Side-chain replacements in a minibinder designed against an archaeal 2'-5' RNA ligase family protein

The target is a 2'-5' RNA ligase family protein from a Candidatus Bathyarchaeota archaeon.

Target sequence: MPADMSGRIFHVQEILKTVDPRHVYHVPAYFHVTLKLVGWLDDQLKENLPVVLHLIERELQLFKAPMVIFHGVSYFPDVVYLKLHDPKGTIRSMNEVLVGKLGGLIRNFAFEGDSFMPHVTIATFKTKDVDPLLRMVGTMADTGLGSTVLSEVRIVEFRAHLAYGSPKEQIESLRPVQVIHLSEE

Starting binder sequence: MSEEELKKKFEKHFEKIQKLLEELKEMLEDPDTPDGEIKFQFKQIRSMMIYLRNFIEKNPLSPELKEELRAKYEELKEKYFEFLDIFREKQ

Predicted complex (target, then binder):
Amino acid sequence: MPADMSGRIFHVQEILKTVDPRHVYHVPAYFHVTLKLVGWLDDQLKENLPVVLHLIERELQLFKAPMVIFHGVSYFPDVVYLKLHDPKGTIRSMNEVLVGKLGGLIRNFAFEGDSFMPHVTIATFKTKDVDPLLRMVGTMADTGLGSTVLSEVRIVEFRAHLAYGSPKEQIESLRPVQVIHLSEE
Amino acid sequence: MSEEELKKKFEKHFEKIQKLLEELKEMLEDPDTPDGEIKFQFKQIRSMMIYLRNFIEKNPLSPELKEELRAKYEELKEKYFEFLDIFREKQ
Repeated sequence: MPADMSGRIFHVQEILKTVDPRHVYHVPAYFHVTLKLVGWLDDQLKENLPVVLHLIERELQLFKAPMVIFHGVSYFPDVVYLKLHDPKGTIRSMNEVLVGKLGGLIRNFAFEGDSFMPHVTIATFKTKDVDPLLRMVGTMADTGLGSTVLSEVRIVEFRAHLAYGSPKEQIESLRPVQVIHLSEE
Repeated sequence: MSEEELKKKFEKHFEKIQKLLEELKEMLEDPDTPDGEIKFQFKQIRSMMIYLRNFIEKNPLSPELKEELRAKYEELKEKYFEFLDIFREKQ
């Protein structure tokens, strides 16, 4: 996530913390848009991994870095997230290419394809009594954080058991395997 | 897209979410299922439910059909919370 956009997201989080500080407010290094889930790192994926990484890089390098718009703060009962708008459809196209080209080598997860809804999770609830926080989130339903260009795709080993812990654990939950830089323009 | 086609598309996604919730129930009942897999299953279901909620609100559906589909969405949401409560009690 670009640093200026991370700063805008941090501002939203600080407002939410004044209402209810008990939750996991994710650190800037954690902010991401999930493009594709590749699969569990089992023996089969480990054997195929060099081919999978090569194909992901080859296919994604064909795309220009997408411009996206963050507009609206929303929630599901256990998270607060930012709505992502993809006006040129580039994020969706990248997901569809990976689903299509990698389908025989990786698992296709149910939320991909037609159900693909990119977003950024910014807080995860630790309690159930969140009505005041949800009212504050409701006042931000039309909050615009502006646009940014996402010029980097990271292939990560996601360690879900660390994702909701300390700042260091959150960073460790997204262990990078490979970084792909997208051309601008 | 006709209202009938939109309802069929909704039902396709609704059934996918129901299947994932049944899998989640089995994962919660199996003591050998790692917590990381359970947390990931919750994330997957949540993403699809966000999509389904937006589908109901964004498409040109009659008020009667919107209410019907919202009720089905609430059924999924109730099961999601039930399983989330079970998972959090084990923590």

All structures and outcomes here come from computational predictions of the interface, and none has been confirmed by experiment.

Round 1. The starting binder receives E37N/R46M/F81P. On helix 2, E37 touches target W40, while R46 lies against target F76 and V79 and forms a salt bridge with D78; F81, on helix 3, meets target P77. The variant scores below the start and is dropped. Its placement on the target is uncertain, but a lost charge pair and a helix-breaking proline are both plausible causes.

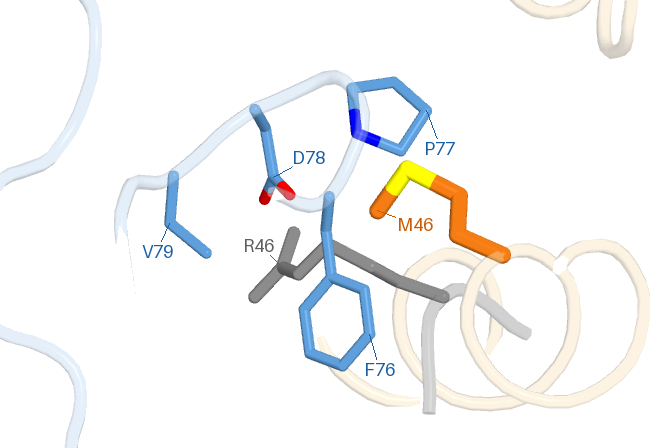
Binder R46M beside target F76, P77, D78 and V79, with the old side chain gray, the new one orange and target residues blue. These views use one predicted model apiece and draw its polar contacts as dashes; a bond that most other predictions lack is treated as absent in the text.

Round 2. E37L/Q44I/Y80M again alters the binder's contact with target W40. Binder Q44 (helix 2) touches target F109 and F111 and hydrogen-bonds to the A110 backbone; binder Y80 (helix 3) touches target F76 and hydrogen-bonds to D78. Predicted affinity decreases, so the starting design stays. No reliable complex emerges, perhaps because the nonpolar substitutes cannot supply those hydrogen bonds.

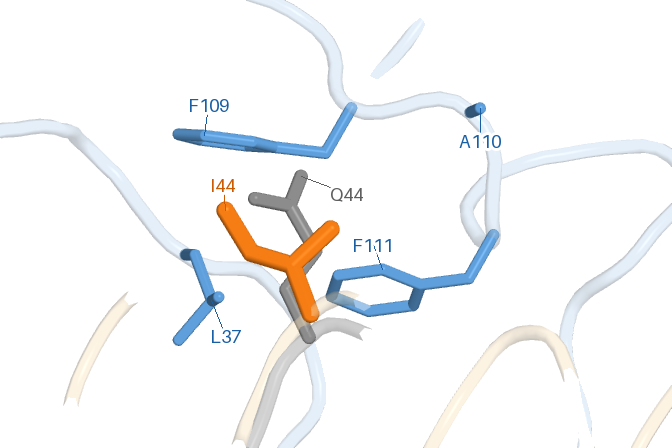
Binder Q44I with target L37, F109, A110 and F111.

Round 3. K77L replaces a helix 3 lysine resting against target P77. It outperforms the start in silico and is carried forward. The leucine reaches target F76 as well as P77, and binder Y80 and L84 also settle against P77, although binder R88 loses its hydrogen bond to the target F125 backbone. An uncharged, nonpolar side chain probably suits these hydrophobic rings better.

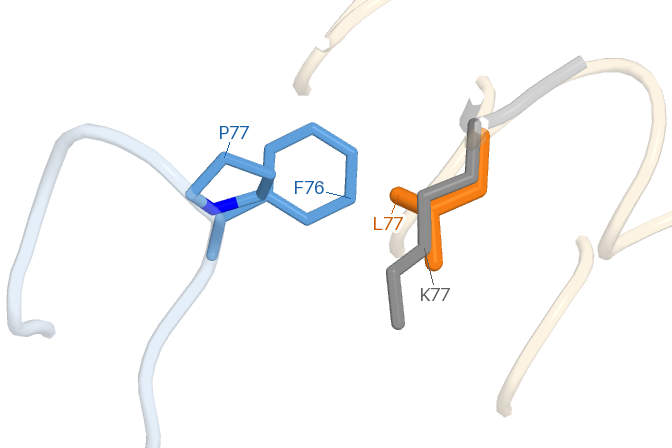
Binder K77L beside target F76 and P77.

Round 4. In E23Q/E37M/R88N, binder E23 (helix 1) grazes target R107, binder E37 touches target W40, and binder R88 (helix 3) skims the target around D78 and F125. The score is essentially unchanged, and the set is not kept. Methionine preserves the W40 contact, suggesting that no charge is needed there, while binder F40 shifts from target W40 and F158 to G39 and A110.

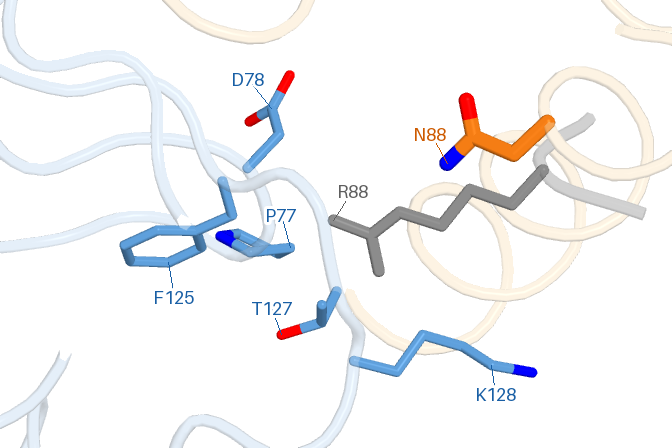
Binder R88N with target P77, D78, F125, T127 and K128.

Round 5. K39R/Y73F/R88I changes a helix 2 lysine lying against target A160 and Y164, a helix 3 tyrosine brushing target F76, and the loosely engaged R88. The combination is predicted to be tolerated, without gain, and is set aside. Arginine keeps the lysine's partners and the other replacements stay peripheral, which may explain why little changes.

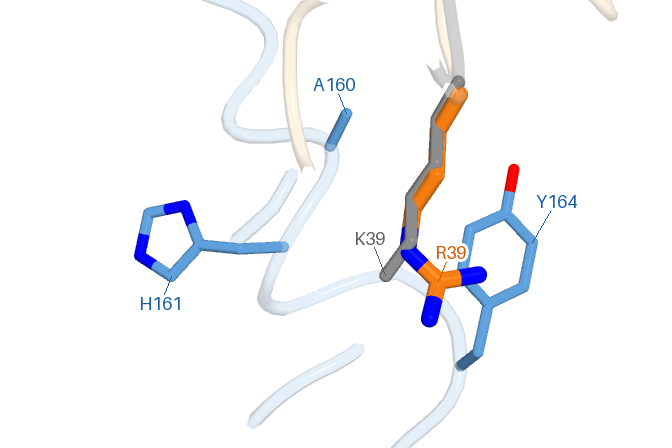
Binder K39R near target A160, H161 and Y164.

Round 6. Y73K/Y80M/R88V combines those peripheral helix 3 positions with binder Y80, which covers target F76, P77 and D78 and hydrogen-bonds to D78. The variant scores far below the best design so far and cannot be placed with confidence. Loss of Y80 is the likeliest cause, though the new charge at position 73 may contribute.

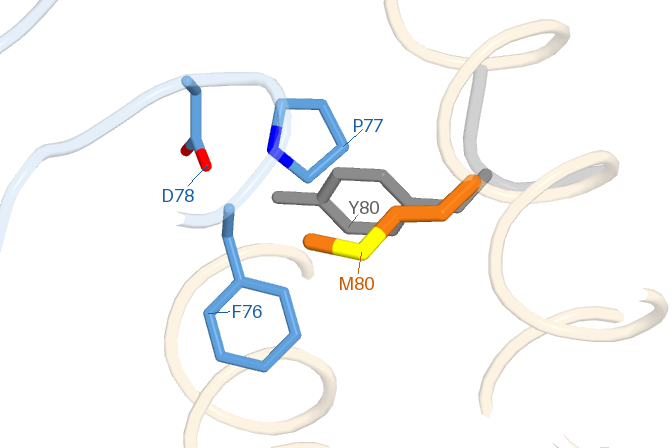
Binder Y80M with target F76, P77 and D78.

Round 7. R53K replaces a helix 2 arginine that hydrogen-bonds to target Y81 and the Y75 backbone. The replacement is predicted to be damaging and is discarded. Lysine makes neither bond and only grazes target S74 and Y75. Since the charge is conserved, the site appears to depend on the reach and hydrogen-bonding geometry of the guanidinium group.

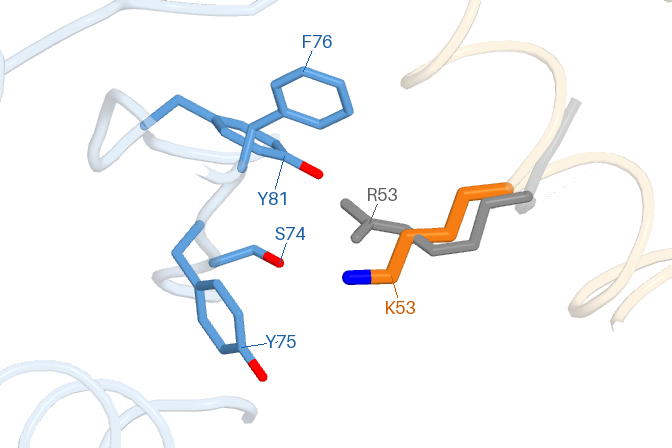
Binder R53K beside target S74, Y75, F76 and Y81.

Round 8. K39M/F40L/I50S alters helix 2, where K39 meets target A160 and Y164, F40 meets target L37, W40 and F158, and I50 meets target F76 and Y81. It underperforms the best design so far in silico. Without a dependable complex the cause is unclear, but a small polar serine would probably cover the aromatic rings less well than isoleucine.

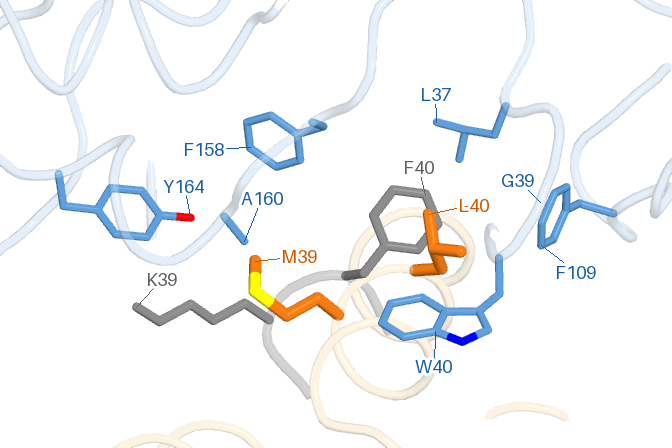
Binder F40L and K39M with target L37, W40, F158, A160 and Y164.

Round 9. L20I/E23R/Y80R changes helix 1 residues that lightly touch target A110 and R107, respectively, and the tyrosine over target F76 to D78. Predicted affinity decreases sharply, and the set is rejected. The binding arrangement is unresolved. Given the marginal helix 1 contacts, removal of the tyrosine is again the main suspect.

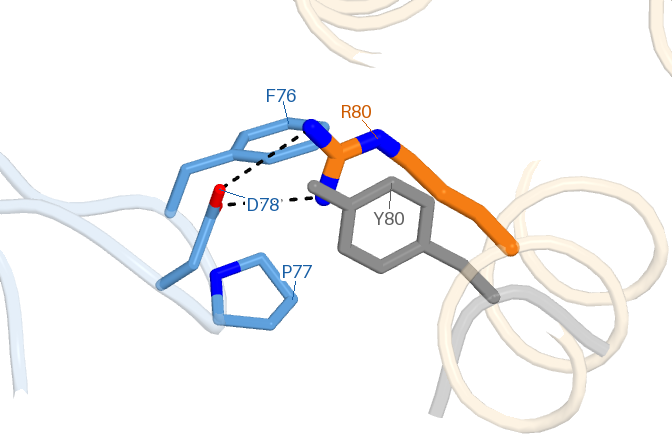
Binder Y80R with target F76, P77 and D78.

Round 10. G36D/K39L/N54E spans helix 2. G36 hardly reaches target A160, K39 rests on target A160 and Y164, and N54 touches target M117. The variant scores far above the best design so far, and these replacements join K77L. Binder D36 now lies against target A160 and H161, hydrogen-bonding to the histidine's backbone and side chain. Binder L39 adds contact with target H161, and binder E54 forms a salt bridge with target K83 while retaining M117. Polar anchors toward both ends of the helix plausibly explain the gain, though no replacement is tested alone.

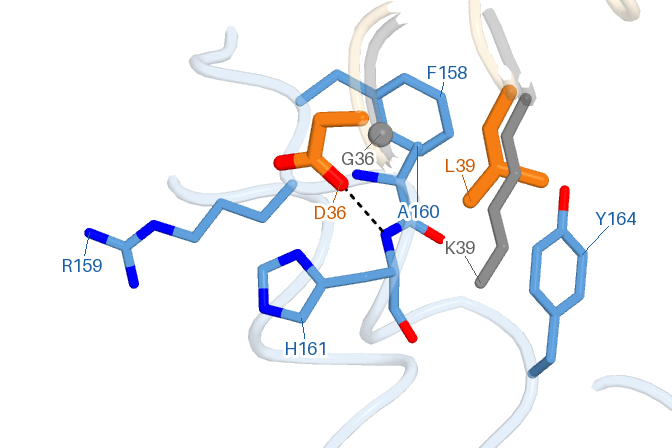
Binder K39L and G36D beside target F158, R159, A160, H161 and Y164.

Round 11. In Q18M/I50L/Q91A, only binder I50 has steady partners, target F76 and Y81; Q18 is on helix 1 and Q91 ends the binder chain. Predicted affinity holds level, and nothing is adopted. Leucine retains both aromatic partners and adds target H119, suggesting that either aliphatic side chain fits.

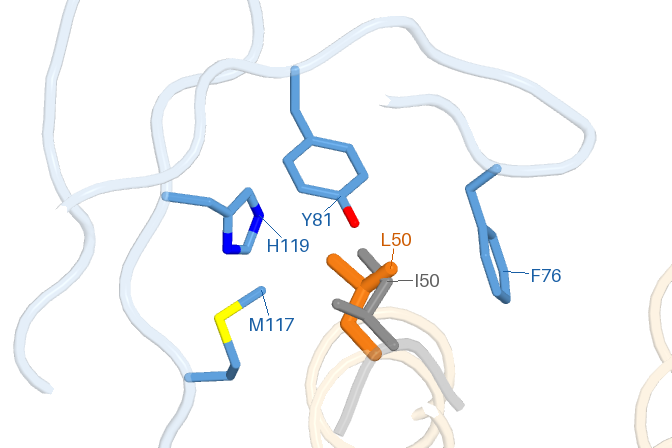
Binder I50L among target F76, Y81, M117 and H119.

Round 12. D36M/R46E/E54M replaces the binder's hydrogen-bonding partner for target H161 and its salt-bridge partners for target D78 and K83. The set is predicted to be severely damaging and is dropped. No trustworthy complex is obtained. Methionine cannot reproduce those polar interactions, and glutamate at position 46 would probably repel target D78.

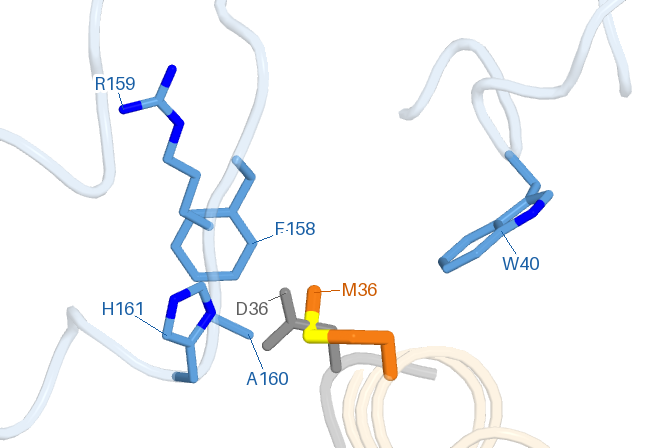
Binder D36M with target W40, F158, R159, A160 and H161.

Round 13. R46I/E54R/L84M changes the same salt-bridging residues and a helix 3 leucine touching target P77 and D78. It falls far below the best design so far in silico, with no reliable placement. Isoleucine cannot pair with target D78, and arginine would face the like-charged target K83, so electrostatics may be responsible.

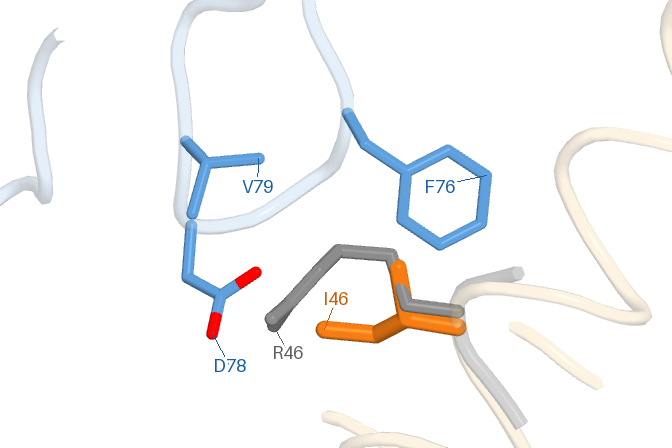
Binder R46I with target F76, D78 and V79.

Round 14. Q44I/R46M/E54V puts nonpolar side chains where the binder bonds to the target's A110 backbone, D78 and K83. A large decrease in predicted affinity follows, and the variant is discarded. Each new residue still touches the target: I44 at target L37 and F109, M46 at target F76, V79 and H119, and V54 at target M117. The hydrogen bond and salt bridges are gone, however, and nonpolar contact apparently cannot compensate.

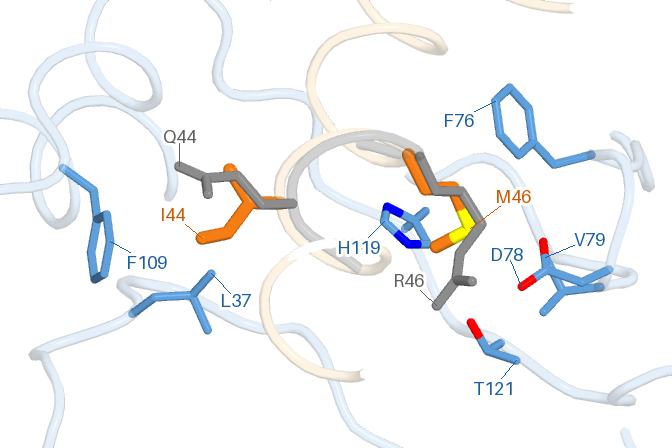
Binder R46M and Q44I with target L37, F76, D78, V79, F109 and H119.

Round 15. In Y51V/F81I/R88E, Y51 (helix 2) lies on target D114, S115 and M117, F81 touches target P77, and R88 is once more hydrogen-bonded to the target F125 backbone. The variant scores about level with the best design so far and is not retained. Valine keeps target S115 and M117, isoleucine keeps P77, and glutamate only brushes K128. A new salt bridge between binder K9 and target D114 may offset the losses.

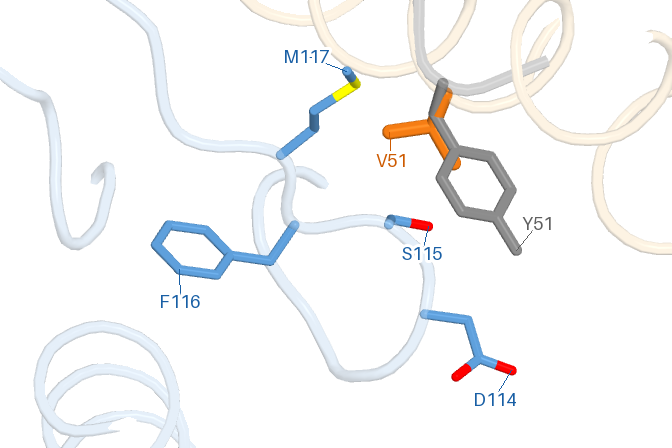
Binder Y51V beside target D114, S115, F116 and M117.

Round 16. H13N/F40V/S47H changes a helix 1 histidine hydrogen-bonded to target S115, the phenylalanine now against target L37, W40 and F109, and a helix 2 serine touching target F111. The set is predicted to be advantageous and is carried forward. Binder N13 keeps the hydrogen bond, and V40 meets target W40 and F158. Binder H47 extends across target F111, F116, M117 and H119 and hydrogen-bonds to the M117 backbone. Filling space left by serine is a likely benefit, although its contribution is not isolated.

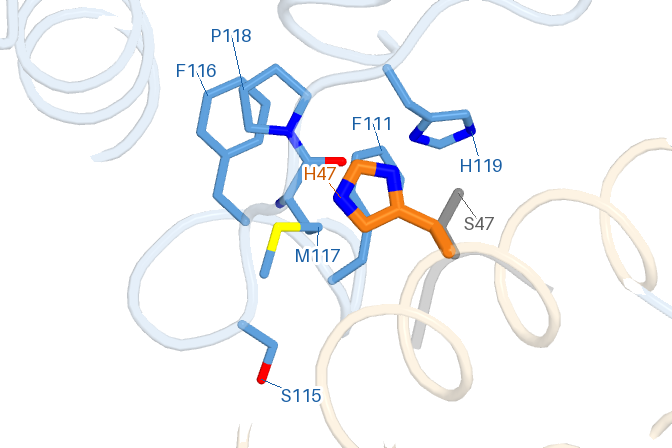
Binder S47H among target F111, F116, M117 and H119.

Round 17. Y73Q/Y80N/L84Y alters helix 3, where Y73 grazes target F76, Y80 covers target F76 to D78, and L84 touches target P77 and D78. In silico, it greatly underperforms the best design so far. Binder Q73 has no steady partner, and N80 keeps target F76 and P77 but loses D78 and its hydrogen bond. Binder H47 also loses its backbone bond. New hydrogen bonds from binder Y84 to target Y164 and the F125 backbone seem insufficient to repay these losses.

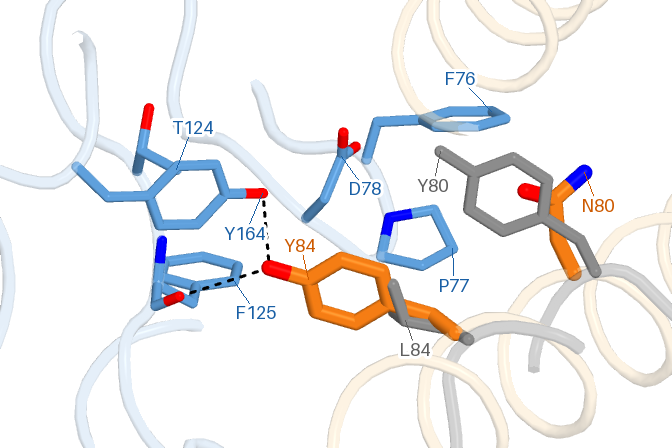
Binder L84Y and Y80N with target F76, P77, D78, F125 and Y164.

The best design overall comes from round 16, carries H13N/G36D/K39L/F40V/S47H/N54E/K77L, and scores far above the start with a confidently predicted interface.

Final binder sequence: MSEEELKKKFEKNFEKIQKLLEELKEMLEDPDTPDDEILVQFKQIRHMMIYLREFIEKNPLSPELKEELRAKYEELLEKYFEFLDIFREKQ

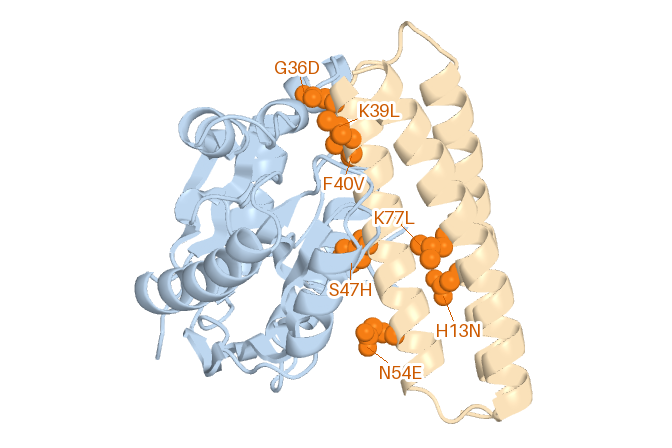
The final complex, with the target pale blue, the binder pale orange and side chains that differ from the start as orange spheres.

The predictions favor a binder whose helices 2 and 3 cover the target's hydrophobic surface while satisfying the polar groups around it. On helix 2, they favor aspartate at 36 for target H161, glutamine at 44 for the A110 backbone, arginine at 46 for D78, histidine at 47 for the surface around M117, arginine at 53 for Y75 and Y81, and glutamate at 54 for K83. Aliphatic side chains suit binder positions 39, 40 and 50. On helix 3, leucine at 77 and tyrosine at 80 are favored against the target's F76 to D78 segment. Only positions 53 and 77 are tested alone; the other preferences are inferred from combined replacements and modelled contacts.

Binder positions 37, 51, 81 and 88 appear more permissive. The predictions argue against shortening R53 to lysine, replacing Y80, neutralizing or reversing the charges at 46 and 54, and trading polar anchors for purely hydrophobic contact. Serine at 50 and proline within helix 3 are probably also best avoided.